Designing a nanobody against PrtN

The target is the pyocin activator protein PrtN from Acinetobacter.

Target sequence: MLNNQLQLSSYHILMLRYGSPVVLLETVVNDYFPHMDIKHANRRANSQDLPFPVFKSEPDNKQAKWFVNIADLAVYLDKQCSIAKQDFVAMNG

Starting nanobody, numbered sequentially along the chain rather than by an antibody scheme: EVQLVESGGGLVQAGESLRLSCAASGSDVPFIAMGWYRQPPGKQREGVAAIFFNLDTEYAESVKGRFAISKANAKNTVYLQMNSLRPEDTAVYYCKVSDPTNSYWGQGTQVTVSS

Computed backbone of the complex, before any changes:
Amino acid sequence: MLNNQLQLSSYHILMLRYGSPVVLLETVVNDYFPHMDIKHANRRANSQDLPFPVFKSEPDNKQAKWFVNIADLAVYLDKQCSIAKQDFVAMNG
Amino acid sequence: EVQLVESGGGLVQAGESLRLSCAASGSDVPFIAMGWYRQPPGKQREGVAAIFFNLDTEYAESVKGRFAISKANAKNTVYLQMNSLRPEDTAVYYCKVSDPTNSYWGQGTQVTVSS
Repeated sequence: MLNNQLQLSSYHILMLRYGSPVVLLETVVNDYFPHMDIKHANRRANSQDLPFPVFKSEPDNKQAKWFVNIADLAVYLDKQCSIAKQDFVAMNG
Repeated sequence: EVQLVESGGGLVQAGESLRLSCAASGSDVPFIAMGWYRQPPGKQREGVAAIFFNLDTEYAESVKGRFAISKANAKNTVYLQMNSLRPEDTAVYYCKVSDPTNSYWGQGTQVTVSS
């Protein structure tokens, strides 16, 4: 098993971009999900229907904003990269 | 809306080099995958090289050691350096970029390698 700890990972890239382990869902949606508006994203967050975990600082407050842990977003983006790699390999003739 | 502008194609002699570039405009959204595909005359479109959000790369076996993919950190721009070109590299080259939900394709740029 080779673990290249010197290479950039999705987590490090996200930390360089955001400078925080926690980021607003709204910011993540604007940055990575151009076809999803924040109303749709909030509805999915309320239903626990997003493809990555989200949380509120005040769970009982309907007006509180949703947040994303960068580590959880990194796991999701790595999954999407893996799928994209498989699609690329499948188109090699 | 995302728009891709490809450039750098053309006619070259075998053994020469070309550099393709693809700039994504209409969004500053980071893409999870960016890459190059090609369609040789009379054949299906095939993958050439890809670079991913985590900076891993993939290459078709036929281009390893000759082609190098890279991207500009401050831009949504991907490059393909094509060295030691061969007549079989003749194709329309397409840029493809992806966000988690959708994929986007360029219009294609012709690369012709004469012997």

Every structure and every shift in binding described here is a computed prediction, not a laboratory measurement.

Trial 1. F52L changes a CDR2 residue of the starting design, where the binder's Phe52 lies against Cys81, Ala84 and Lys85 on a target helix. Predicted binding is reduced, and the starting design remains the current lead. Of those partners, leucine keeps only Cys81, and the salt bridge to Lys85 passes from the binder's Asp56 to its Glu58. The smaller side chain probably cannot cover as much of the helix as the flat ring does.

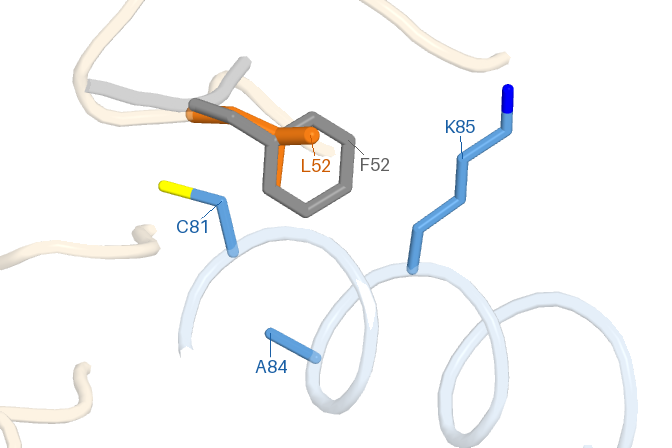
F52L beside target residues Cys81, Ala84 and Lys85, with the old side chain in gray, the new one in orange and the target's residues in blue. The close-ups each come from a single predicted structure, whose polar contacts are dashed; the description keeps to bonds found in a majority of the models.

Trial 2. I32M alters CDR1, where the binder's Ile32 rests on the target's Gln80. The change is computed to be unfavorable. Methionine cannot be placed reliably, so its contacts give no explanation. One possibility is that the site suits a compact, branched side chain better than a longer, flexible one.

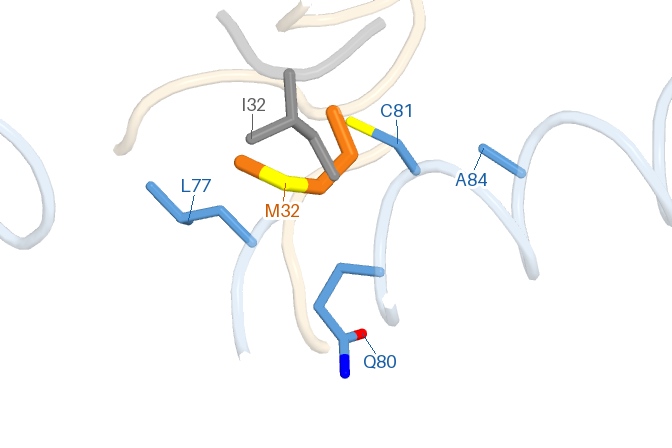
I32M with target residues Leu77, Gln80, Cys81 and Ala84.

Trial 3. F53W enlarges a CDR2 ring that sits among the target's Ser10, Ile13, Leu14, Tyr32 and Leu77, a mostly hydrophobic cluster. The variant scores below the current lead. The model leaves the position of the tryptophan uncertain. Phenylalanine may already fill this site well, leaving little for a larger ring to gain.

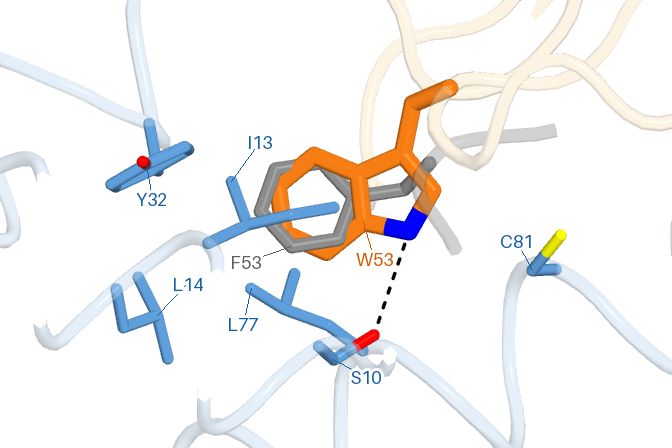
F53W among target residues Ser10, Ile13, Leu14, Tyr32, Leu77 and Cys81.

Trial 4. F52T puts a small, polar residue in place of the binder's ring on target residues Cys81, Ala84 and Lys85. Predicted affinity is lower. Threonine still reaches Cys81 and Lys85 but not Ala84. The binder's Glu58 gains a salt bridge to Lys85, while its framework residue Gly47 loses a backbone hydrogen bond to the target's Met91. As with leucine, the likely cost is the loss of a broad nonpolar face.

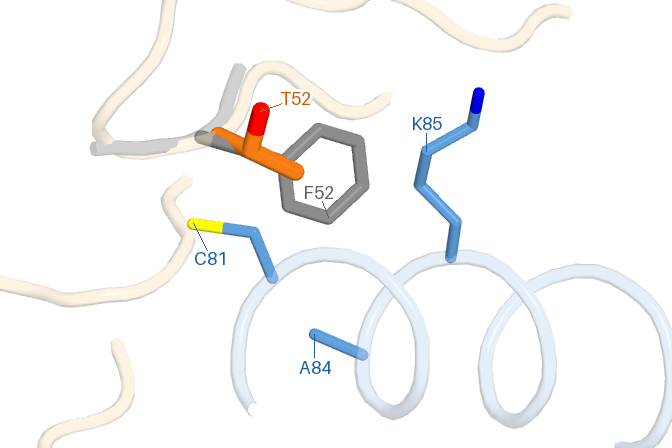
F52T with target residues Cys81, Ala84 and Lys85.

Trial 5. A50W replaces a CDR2 alanine whose methyl group meets the target's Phe88. Predicted binding is greatly reduced. No dependable placement emerges for the tryptophan. Since even alanine is long enough to touch Phe88, there is probably too little room here for a bulky double ring.

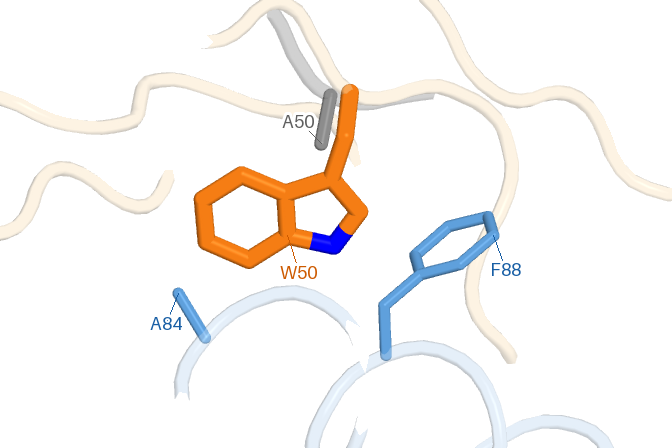
A50W with target residues Ala84 and Phe88.

Trial 6. F52D introduces a negative charge where the binder's phenylalanine covers the target's Cys81, Ala84 and Lys85. This variant scores far below the current lead. The model does not settle on an arrangement for the aspartate. A nearby lysine might seem to invite an acid, but the change removes the ring and may also bury a charge against cysteine and alanine, which would explain why it fares worse than leucine or threonine.

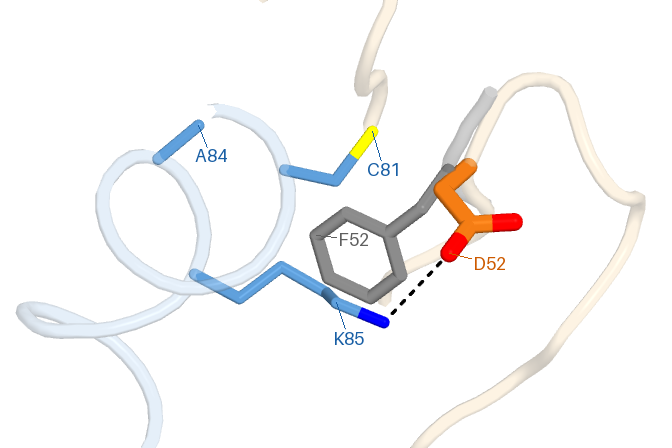
F52D with target residues Cys81, Ala84 and Lys85.

Trial 7. P100I changes CDR3, where the binder's Pro100 touches the target's Phe33 and Tyr76. Predicted binding is improved, and the variant becomes the current lead. Isoleucine keeps both partners and adds the target's Tyr32, while elsewhere the binder's Glu58 forms a salt bridge with Lys85. That bridge also appears in the unfavorable F52L and F52T variants, so it is no guarantee of a gain. More likely, the branched hydrocarbon side chain fills this aromatic patch better than proline does.

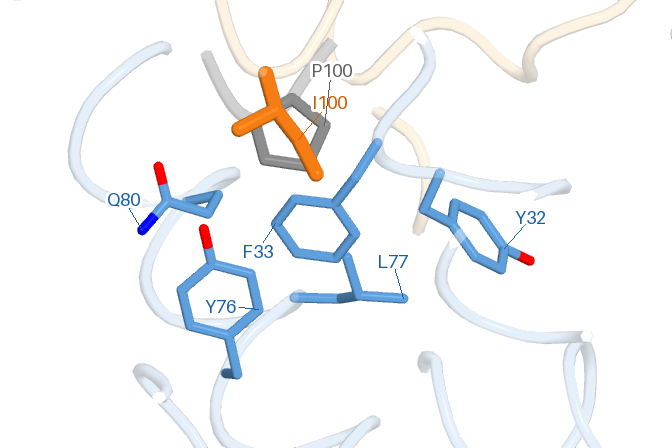
P100I with target residues Tyr32, Phe33, Tyr76, Leu77 and Gln80.

Trial 8. A33Y, made on the lead carrying P100I, replaces a CDR1 alanine that only grazes the target's Ala84. The change is computed to be strongly unfavorable. Tyrosine does lie against Ala84 and Phe88, and the binder's Ile100 picks up the target's Leu77. However, the binder's Ile32 and Asn54 both lose contact with target Cys81, and its Glu58 parts from target Val89. The ring seems to wedge the neighboring residues away from the helix, so new contacts at the changed position can come with a net loss.

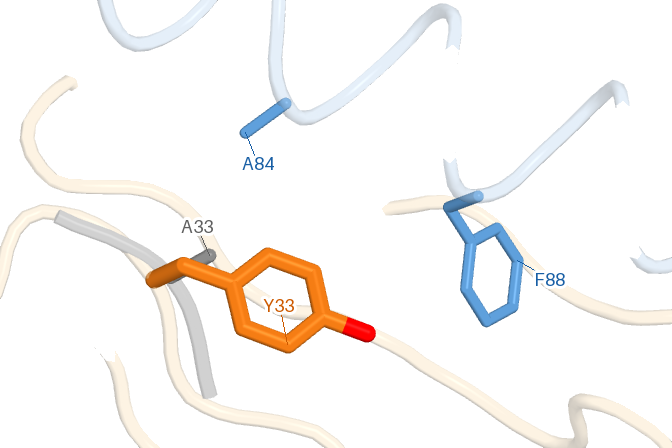
A33Y with target residues Ala84 and Phe88.

Trial 9. N54S shortens a CDR2 side chain that, in the current lead, sits against the target's Cys81. It is expected to hurt binding. Serine leaves Cys81 and only brushes the target's Gln7, Leu8, Ser10 and Ile13. Elsewhere, the binder's Ile100 gains target Leu77 and its Glu58 loses target Val89. These glancing contacts apparently do not make up for asparagine's firmer one.

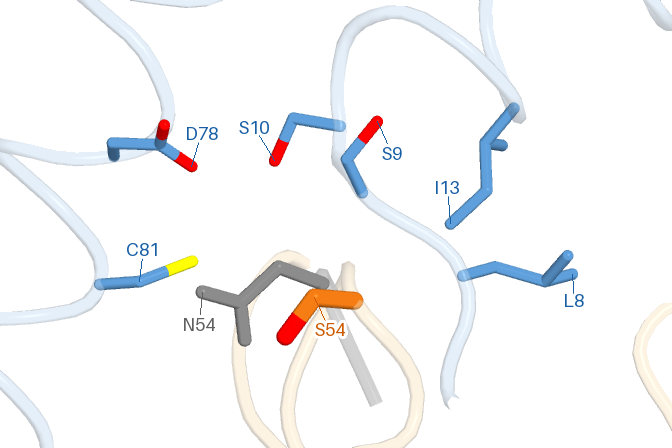
N54S with target residues Leu8, Ser9, Ser10, Ile13, Asp78 and Cys81.

Trial 10. P30I changes a CDR1 proline that, in the current lead, touches the target's Tyr32. Predicted affinity is higher, and this design, now carrying P30I/P100I, takes over as the current lead. Isoleucine contacts the target's Arg17, Asp31 and Tyr32 and forms a backbone-to-backbone hydrogen bond with Asp31. The binder's Phe53 also regains target Leu14, although its Ile32 loses Cys81 and its Gly47 loses a hydrogen bond to Asn92. Proline has no backbone NH to donate, so replacing it may help both by allowing that new bond and by widening the packing surface.

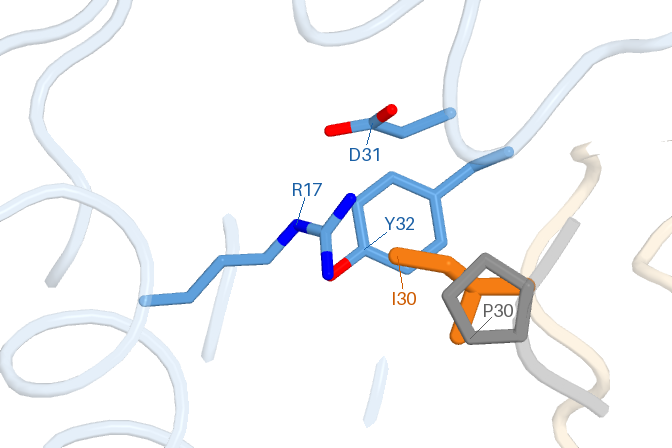
P30I with target residues Arg17, Asp31 and Tyr32.

Trial 11. D28T removes a negative charge from CDR1, where the binder's Asp28 makes only marginal contact with the target's Asp31. Predicted binding is essentially unchanged, and the current lead stays. Threonine has no lasting contact with the target. Separating like charges can help, but this pair is probably too loosely associated to matter.

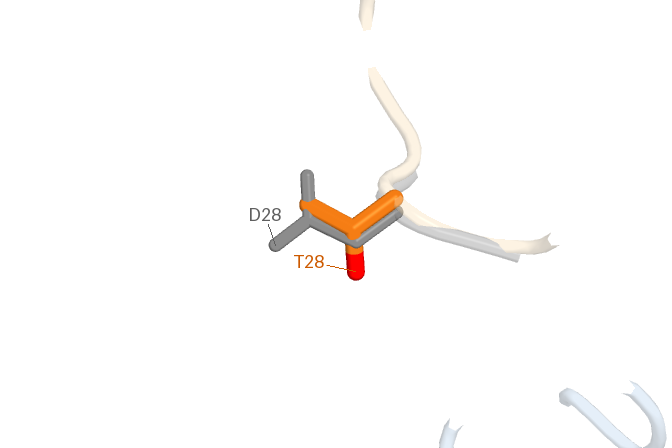
D28T, with no target residue close enough to be drawn.

Trial 12. Y59M replaces a tyrosine at the end of CDR2 that skims the target's Phe88 and Asn92. The variant scores about level with the current lead and is not carried forward. Methionine keeps just a faint touch on Phe88. The position appears to lie at the rim of the interface, where the ring contributes little.

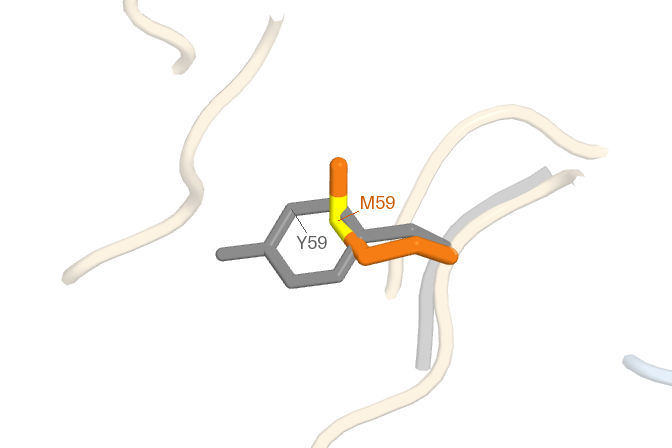
Y59M, with no target residue near enough to be shown.

Trial 13. L55I swaps a CDR2 leucine for its isomer, at a position that contacts the target's Leu8 and Ile13. The change is computed to be neutral, so leucine stays. Isoleucine meets the same target residues. This hydrophobic patch seems indifferent to where the side chain branches.

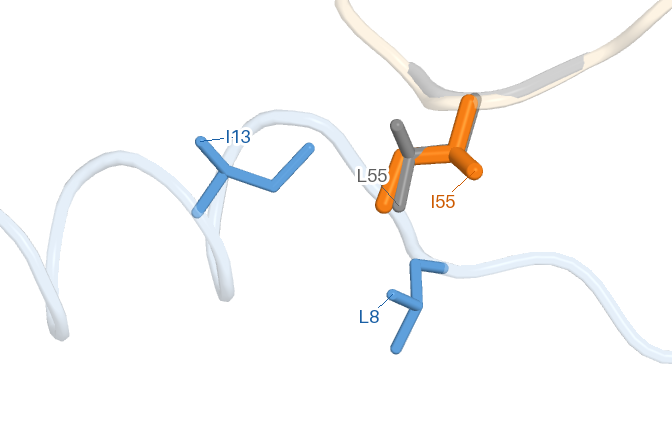
L55I with target residues Leu8 and Ile13.

Trial 14. L55M puts an unbranched side chain in place of the binder's leucine on target residues Leu8 and Ile13. Predicted affinity is about the same, and the current lead is retained. Methionine makes only light contact with the target's Gln7 and Ile13. Since looser packing carries no clear cost, close contact at this position probably adds little.

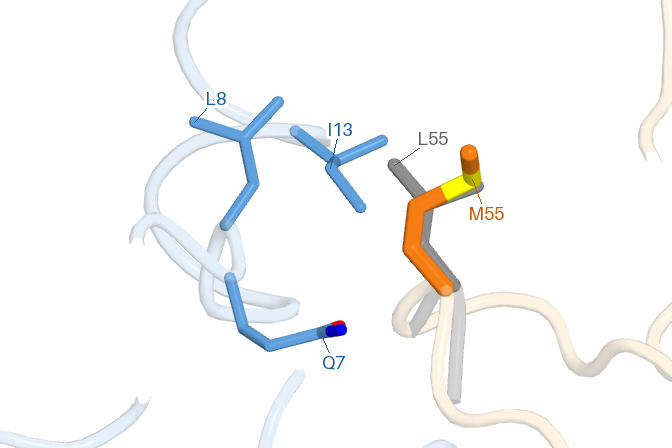
L55M with target residues Gln7, Leu8 and Ile13.

Trial 15. Y59H substitutes a smaller, more polar ring for the binder's tyrosine, which lightly touches the target's Phe88 and Asn92. It is expected neither to help nor to hurt, and is set aside. Histidine makes no consistent contact with the target. Together with the methionine result, this suggests that position 59 is peripheral.

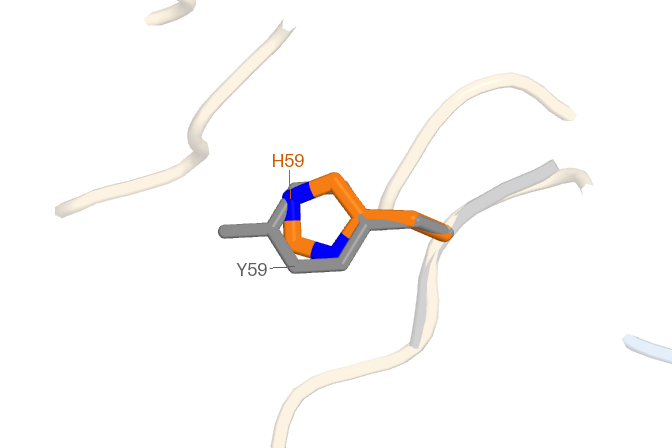
Y59H, with no target residue close enough to appear.

Trial 16. I32F places an aromatic ring in CDR1, where the binder's isoleucine meets the target's Gln80. Predicted binding is sharply reduced. The phenylalanine has no well-defined placement, so the reason can only be inferred. Methionine and phenylalanine both extend farther than isoleucine, and the bulkier, more rigid one does worse, which points to limited space.

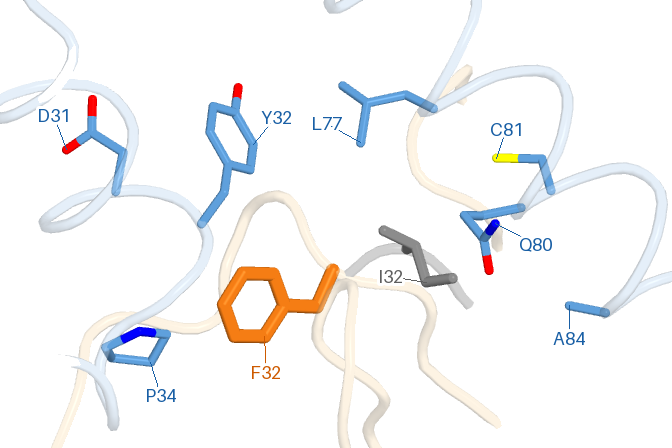
I32F with target residues Asp31, Tyr32, Pro34, Leu77, Gln80, Cys81 and Ala84.

Trial 17. F53W is now made on the lead carrying P30I/P100I, in which the binder's Phe53 still contacts the target's Ser10, Ile13, Leu14, Tyr32 and Leu77. Predicted binding is about unchanged, and phenylalanine is kept. Tryptophan trades Tyr32 for Cys81, holds the other partners and forms a hydrogen bond to the backbone of Leu77. Meanwhile, the binder's Glu58 loses both its packing and its salt bridge with target Lys85, so gains and losses may cancel. The same change is unfavorable in trial 3, which suggests that its effect depends on the rest of the binder, though it helps in neither setting.

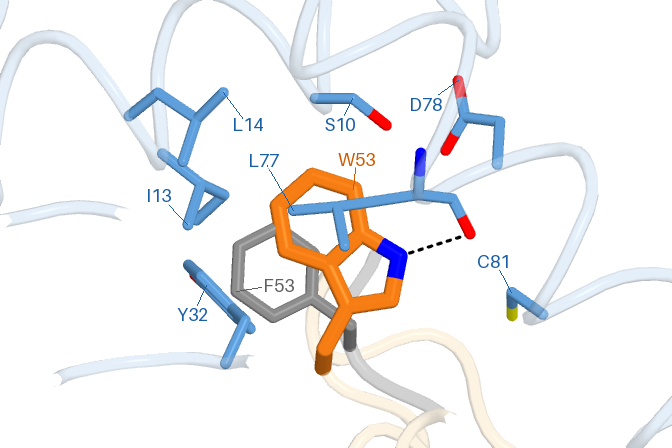
F53W with target residues Ser10, Ile13, Leu14, Tyr32, Leu77, Asp78 and Cys81.

The best design overall carries P30I/P100I. Its predicted binding is far better than that of the starting nanobody, and its interface is modelled with moderate confidence.

Final sequence: EVQLVESGGGLVQAGESLRLSCAASGSDVIFIAMGWYRQPPGKQREGVAAIFFNLDTEYAESVKGRFAISKANAKNTVYLQMNSLRPEDTAVYYCKVSDITNSYWGQGTQVTVSS

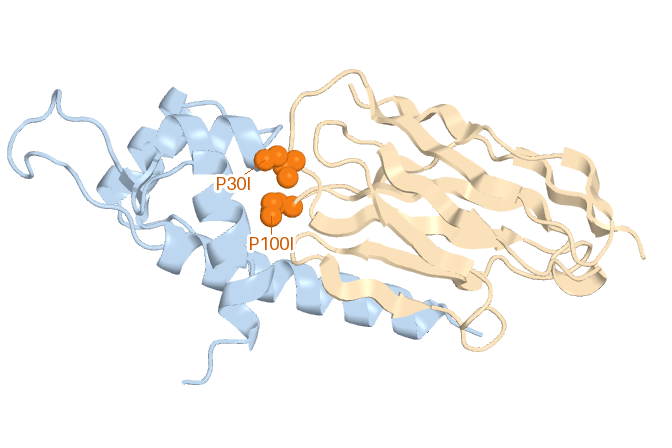
The whole final complex, with the target in pale blue, the binder in pale orange and the side chains that differ from the start as orange spheres.

For this target, the predictions favor a largely hydrophobic binding surface with closely matched side chain sizes. Isoleucine is preferred to proline at binder position 30, where it contacts the target's Arg17, Asp31 and Tyr32 and its backbone bonds to Asp31. The same holds at position 100, which in the final model meets the target's Tyr32, Phe33, Tyr76 and Gln80. In CDR2, phenylalanine is favored at 52, across target Cys81, Ala84 and Lys85, and is the best supported choice at 53, in the cluster around target Ile13, Leu14 and Leu77. Isoleucine suits binder position 32, against target Gln80, and asparagine is preferred to serine at 54.

The final model also has the binder's Tyr37 on target Phe88 and Met91, a backbone hydrogen bond from Gly47 to Met91, a salt bridge from Glu58 to Lys85 and a hydrogen bond from Asn102 to His35, although no trial changes these binder residues. Binder positions 28, 55 and 59 tolerate the substitutions tried but show no predicted gain. The predictions argue against smaller side chains at 52, especially an acidic one, against longer ones at 32, and against large rings in place of the binder's Ala33 and Ala50, where alanine appears to leave room for the target helix bearing Ala84 and Phe88.